Replacements in a nanobody against a bacterial peptidase M14 domain-containing protein

The starting design is a nanobody that sits across one helix of a bacterial peptidase M14 domain-containing protein, reaching the loop and strand that follow it.

Target: MLKSSFSAALLSLGLTLAQPAAAQNSYFFPAAQASTFDSKIPTPEQFLGYAIGTHYTRTDQIVAYLRELDRVSDRVSLRTIGTTFEERPQVVATITAPQNQQNLAGLQQARRALVDPAQPAPDYRKLPVVVSLNFGVHGNESSSSEAALLLAYYLTASTSPETQQWLEQSVITIDPLENPDGRDRASHWFD

Starting nanobody: QVQLVESGGGLVQAGGSLRLSCAASGSISNALQVGWYRQAPGKQREVVATSLDDGSTRYADSVKGRFTISRDNDKNTVDLQMNNLKPEDTADYYCRAKILEEDGETENYWGQGTQVTVSS

Predicted complex (target, then binder):
Amino acid sequence: MLKSSFSAALLSLGLTLAQPAAAQNSYFFPAAQASTFDSKIPTPEQFLGYAIGTHYTRTDQIVAYLRELDRVSDRVSLRTIGTTFEERPQVVATITAPQNQQNLAGLQQARRALVDPAQPAPDYRKLPVVVSLNFGVHGNESSSSEAALLLAYYLTASTSPETQQWLEQSVITIDPLENPDGRDRASHWFD
Amino acid sequence: QVQLVESGGGLVQAGGSLRLSCAASGSISNALQVGWYRQAPGKQREVVATSLDDGSTRYADSVKGRFTISRDNDKNTVDLQMNNLKPEDTADYYCRAKILEEDGETENYWGQGTQVTVSS
């Protein structure tokens, strides 16, 4: 019993010391910033099983990562906005502060009032900015998809006061699928 | 179409306990996340505790070891047991559920809140 318990403890300690994913994340996010990320949010490497840039990452893997972020984080929501001509689901990730997630419909209504002359103009300075980020995916555009993964991770996992403030003041949409009419996916916010 | 109603808030002395309960009008068995949040006067809303669909739980560092989240899918309730309460726990407490709908979208539902005041 004592021998096996000692051996098991050594194996467990070895496994806990093997945290290379956090170290590899430092190429894109300097090591001085590593303590400002929520360790419960999986990095792209932890989710994919390889470091970004060492393998081709398919669009279905990008979508799966966004779904995992949505599952574990209160900063993320996903919306299915239709299907392509190839009948694949189109998803858009919305990343913003939890209080904005609570009020997405209200924020959409307030922005519609900006273009309706019959309604009182809201105070523009108090509305979050909508940032629409579209990434081209033609089945082999892994570099754009890698940027989408890294950005989604950063916005979801960063605990820095600067990022928290930015997410309070912004609603960021990430579309991982190429859309020849990328404005249509963002138009939900501006119609 | 889920409504969340919190209960169990009130005034309590430091060191005391309260149990908050969140009753849902519909099923939460398929919720991706359920949780409790709080907002003190003049502060931003912050997460207190969450329970994921795989049963894992997370707690803010300030409440670890003192608070326990539990969900009862049969009763459609999410409870927060708060022990060894401190004055800095004084806040409005909100229940949240994030539910994955059949169309692949996620919907967030929030309660109206219940006030907790911890006197020293």

Numbering is sequential along each chain and follows no antibody scheme. Every structure and binding outcome here is predicted, and none is measured.

CDR1 and CDR2 gather around the target's helical R71 and V72. CDR3 meets target D70 and the strand from V76 to R79, while the framework touches target D74, Q99, Q102 and E168. Each design is compared with the current lead, initially this starting sequence.

1. With D103→N in CDR3, predicted affinity comes out ahead of the start. The aspartate only grazes target T80, whereas the asparagine hydrogen-bonds to it through its own backbone. Removing the charge may let the loop settle against the strand. This design becomes the current lead.

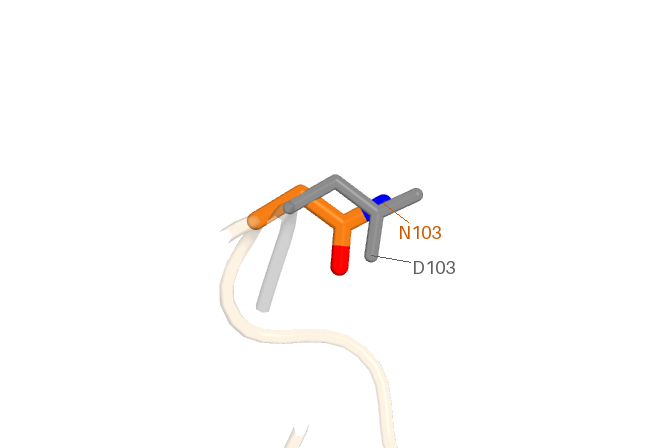
D103→N, with no target residue near enough to draw; close-ups show the old side chain in gray, the new in orange and target residues in blue. In every panel, a dashed line is a polar contact in that particular model; the discussion ignores those that don't recur across predictions.

2. L52→V in CDR2 probably makes a much worse binder. The leucine rests against target V72, and with valine no reliable complex emerges. Valine is also hydrophobic, but it is shorter and may not reach its partner. The leucine stays.

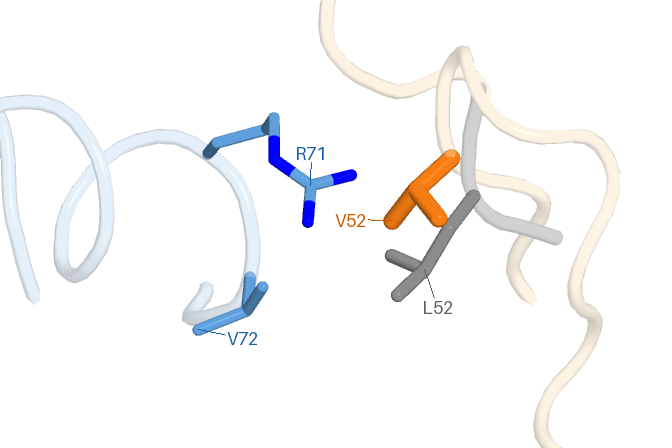
L52→V beside target R71 and V72.

3. L32→F in CDR1 takes predicted binding down. Both side chains lie against target R71, but binder Q33 loses its hydrogen bonds to the backbone of target D70 and S73, and binder D53 stops packing on that arginine. The larger ring seems to displace its neighbours, and it is not kept.

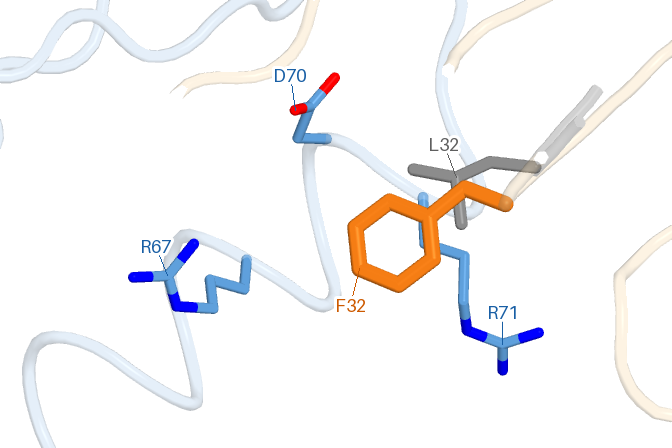
L32→F with target R67, D70 and R71.

4. Putting E105→G into CDR3 should make binding much weaker. The glutamate packs against target R79 and T80 and hydrogen-bonds to the latter's backbone; glycine offers only a main-chain bond to T80. Binder Q33 also loses its bonds to target D70 and S73, and binder Q44 its bond to target Q99. Lacking a side chain, the loop may be too loosely held. The current lead stands.

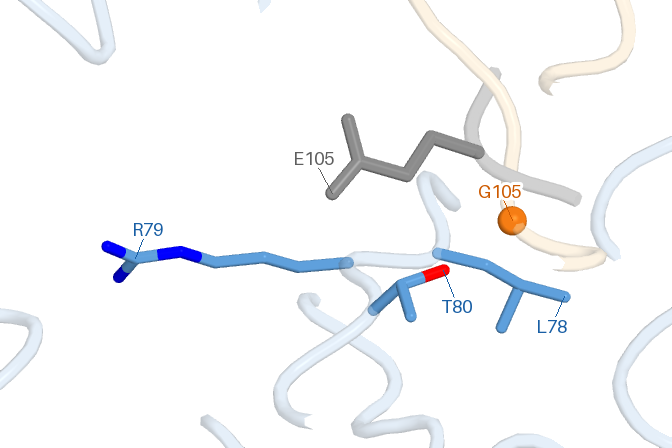
E105→G with target L78, R79 and T80.

5. D54→W in CDR2 is predicted to reduce affinity sharply. The aspartate, salt-bridged to target R71 at the start, only brushes it in the current lead, yet the tryptophan design finds no dependable pose. Lost charge or added bulk could be responsible, and the replacement is dropped.

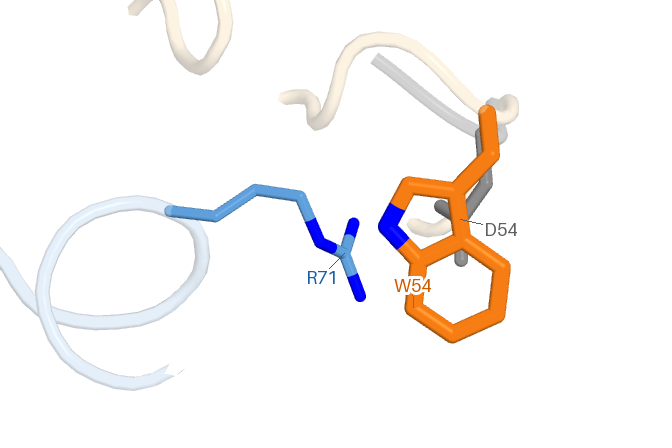
D54→W near target R71, with the variant laid onto the earlier design's pose.

6. The computed affinity of T106→K, in CDR3, falls far behind the current lead. Threonine packs against and hydrogen-bonds to target D70, and binds the backbone of target L78 through both side chain and main chain. Lysine gives no credible docking. Although its charge complements an aspartate, it probably cannot replace a compact hydroxyl held so close to the strand. Threonine stays.

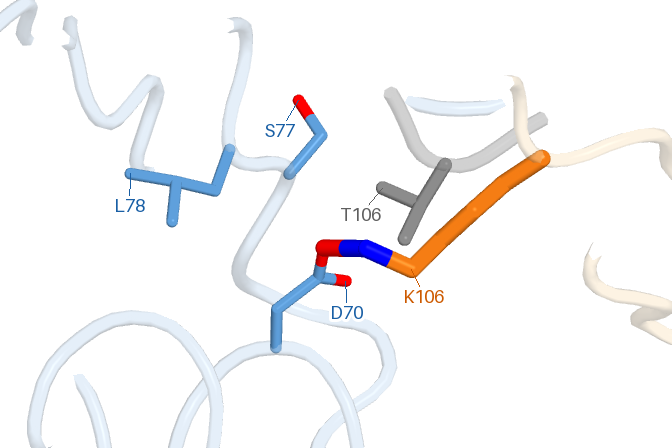
T106→K with target D70, S77 and L78.

7. E107→D in CDR3 probably gives a much better binder. The glutamate has no lasting target contact, while the aspartate forms a salt bridge with target R79, and framework W110 gains packing against target P98. The charge is unchanged, so the shorter side chain presumably places it better. This design becomes the current lead.

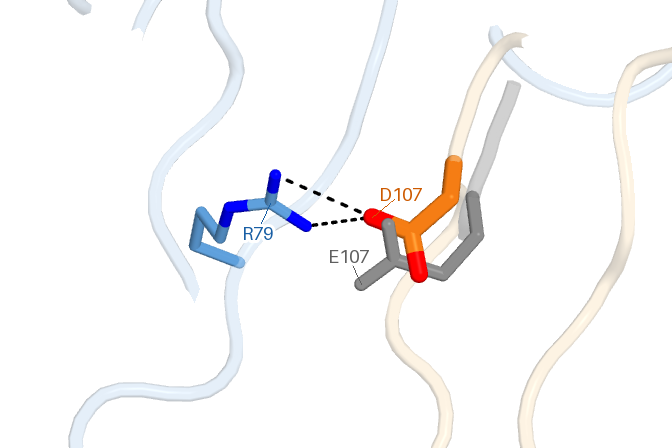
E107→D beside target R79.

8. E105→S in CDR3 moves predicted binding up. In the current lead, the glutamate packs on target R79 and T80 and also salt-bridges the arginine. Serine gives these up, and binder T106 loses a backbone bond to target R79, but the hydrogen bond to the target's T80 backbone survives. Serine may supply a polar anchor that glycine lacks, though the contacts do not explain why it beats glutamate. It is carried forward with N103 and D107.

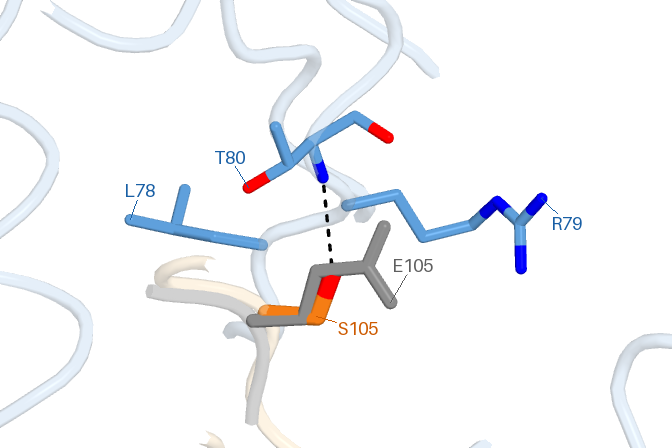
E105→S with target L78, R79 and T80.

9. Introducing L52→S in CDR2 should weaken binding greatly. Leucine's hydrophobic contact with target V72 gives way to a small polar group, and the complex has no convincing arrangement. Together with the valine result, this suggests that the site needs leucine's reach. The current lead is unchanged.

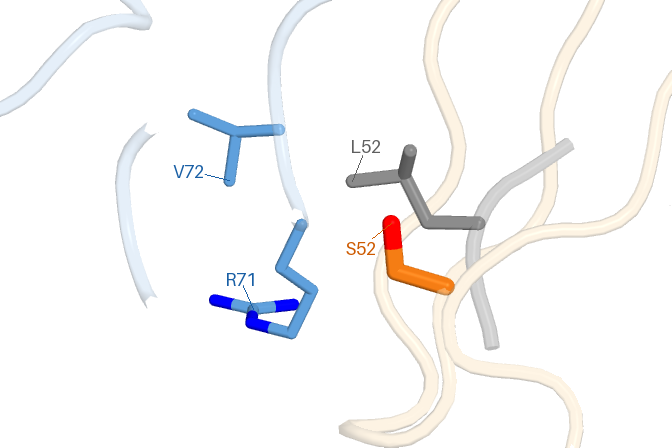
L52→S beside target R71 and V72.

10. R58→Y in CDR2 ranks as affinity-reducing in the prediction. Arginine salt-bridges target D38 and lies along target K40. With tyrosine the nanobody docks differently, the new residue hydrogen-bonding to target E45 and packing against target Y50, A51, T54 and H55. The charge pair may help fix the original orientation, and arginine is retained.

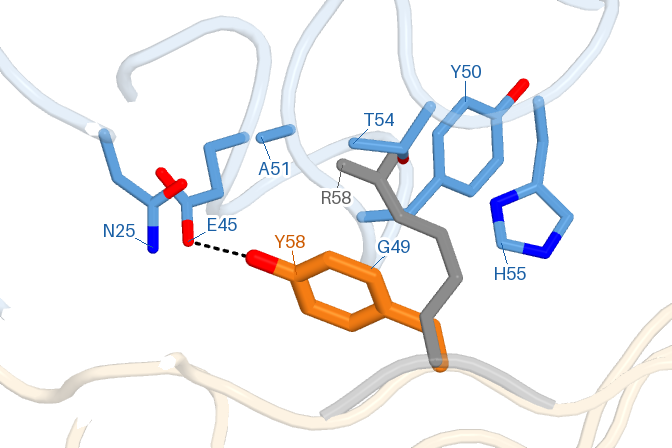
R58→Y with target N25, E45, G49, Y50, A51, T54 and H55, the old binder laid onto the new pose.

11. With G104→N in CDR3, modelled affinity comes out about even with the current lead. Both residues hydrogen-bond to target R67 through their own backbone, so the added amide seems to contribute little. Glycine stays.

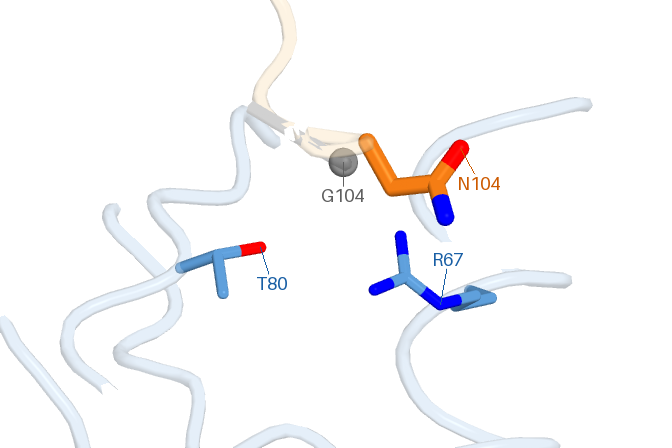
G104→N with target R67 and T80.

12. Q33→K in CDR1 is likely to give a far poorer binder. Glutamine hydrogen-bonds to the backbone of target D70, R71 and S73; lysine instead salt-bridges target D74. Binder R96 also bridges that aspartate, and binder R45 and K98 gain packing on target Q102 and D70, respectively. However, binder L52, D53 and Q44 lose their packing on target V72, R71 and E168. The new charge pairs apparently cannot repay the lost fit at the helix end, so glutamine stays.

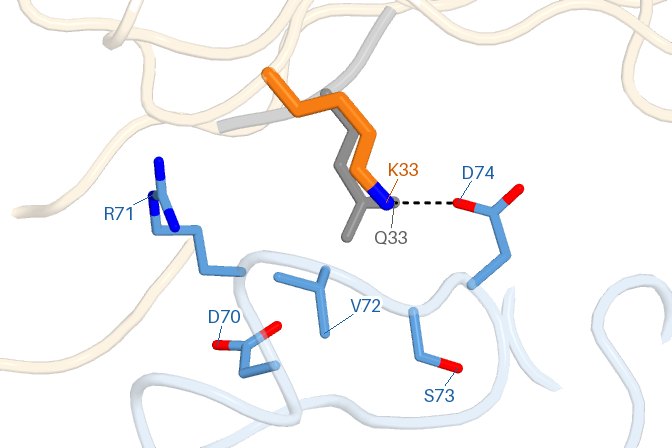
Q33→K with target D70, R71, V72, S73 and D74.

13. S105→L in CDR3 sends predicted binding far down. Leucine cannot reproduce serine's side-chain bond to the backbone of target T80, and no trustworthy pose results. Serine and glutamate both make that bond, while glycine and leucine cannot, which suggests that a polar side chain matters here. Serine remains.

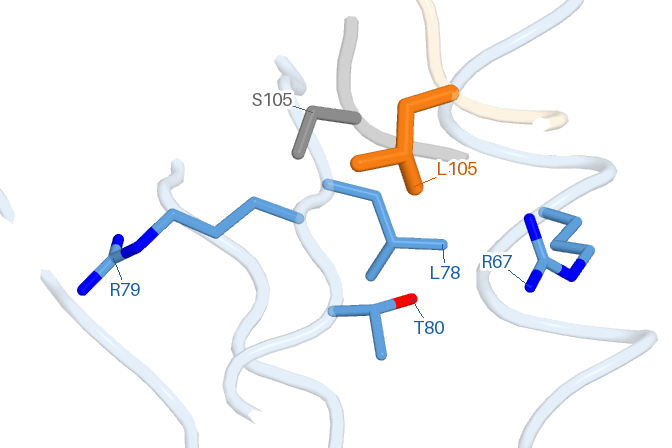
S105→L with target R67, L78, R79 and T80.

14. Making the Q33→H replacement in CDR1 should loosen binding considerably. Histidine hardly reaches target D70, R71 and S73, whose backbone glutamine engages, and binder W110 loses its packing on target P98. Like lysine, the ring can donate hydrogen bonds but seems to lack the amide's geometry. It is set aside.

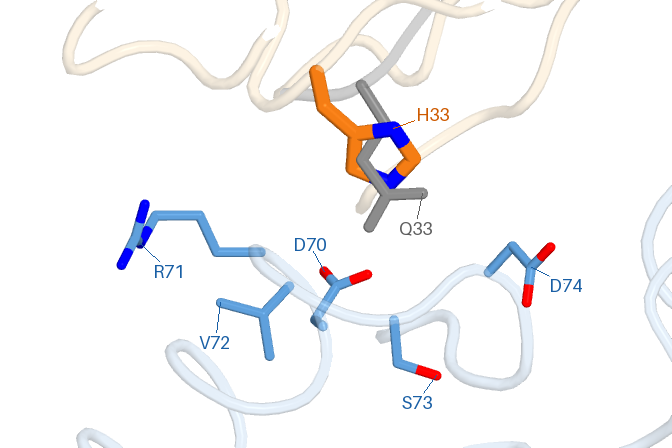
Q33→H with target D70, R71, V72, S73 and D74.

15. G104→M in CDR3 is computed to be roughly neutral for affinity. The backbone bond to target R67 persists, and methionine adds no contact. As with asparagine, the main chain appears to do the work. The current lead keeps glycine.

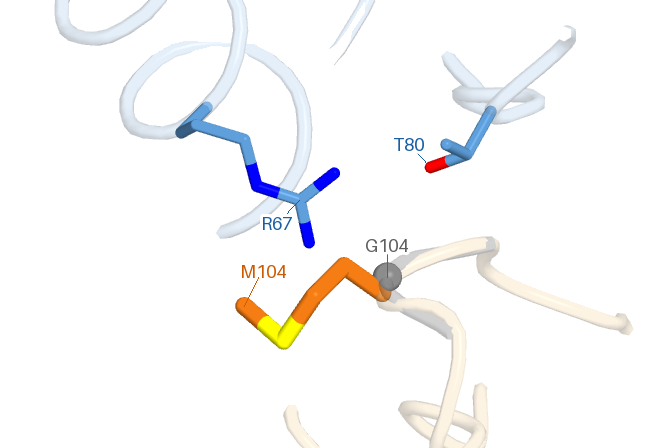
G104→M with target R67 and T80.

16. For K98→Y in CDR3, predicted affinity lands well below the current lead, by a wide margin. Lysine salt-bridges target D70 and hydrogen-bonds to the backbone of target D70, S73 and V76. With tyrosine there is no settled binding mode. An ammonium group suits this cluster of oxygens, which a bulky, neutral phenol probably cannot satisfy. Lysine stays.

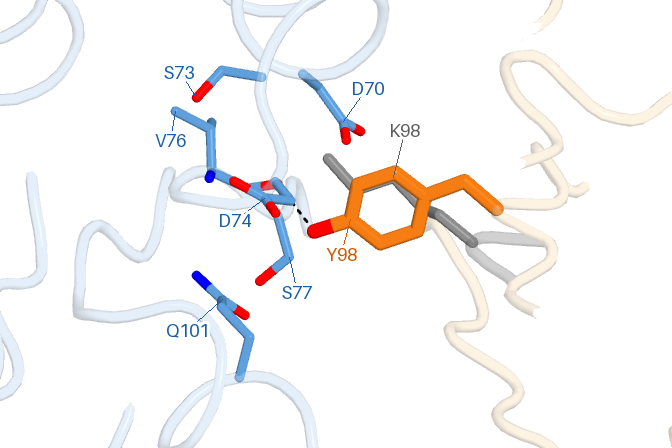
K98→Y with target D70, S73, D74, V76, S77 and Q101.

The best design overall is design 8, carrying D103→N, E105→S and E107→D. It is predicted to bind far better than the start, with a confidently modelled interface. The salt bridge from binder D107 to target R79 is not among its steady contacts, so that bridge alone may not explain the aspartate's benefit.

Final nanobody: QVQLVESGGGLVQAGGSLRLSCAASGSISNALQVGWYRQAPGKQREVVATSLDDGSTRYADSVKGRFTISRDNDKNTVDLQMNNLKPEDTADYYCRAKILEENGSTDNYWGQGTQVTVSS

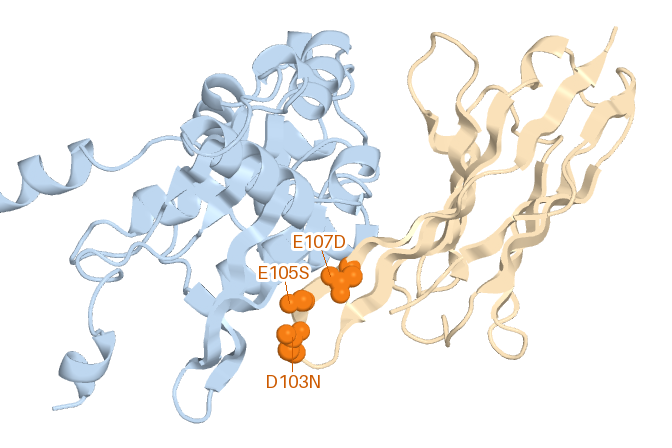
The final complex, with the target in pale blue, the binder in pale orange and side chains that differ from the start as orange spheres.

For this target, the predictions favor precise hydrogen bonding to the backbone around the helix end and along the following strand. On the binder, that means glutamine at 33 for target D70, R71 and S73, lysine at 98 for target D70, S73 and V76, and threonine at 106 for target D70 and L78. They also favor leucines at binder positions 32 and 52 against target R71 and V72, aspartate at 54 near target R71, and arginine at 58 for target D38.

Along the strand, the predictions prefer compact polar residues in CDR3: asparagine at 103, serine at 105 and aspartate at 107. Position 104 tolerates both side chains tried. They disfavor aromatic replacements at 32, 33, 54, 58 and 98, shortening L52, glycine or leucine at 105, and lysine at 33 or 106, even with a target aspartate close by.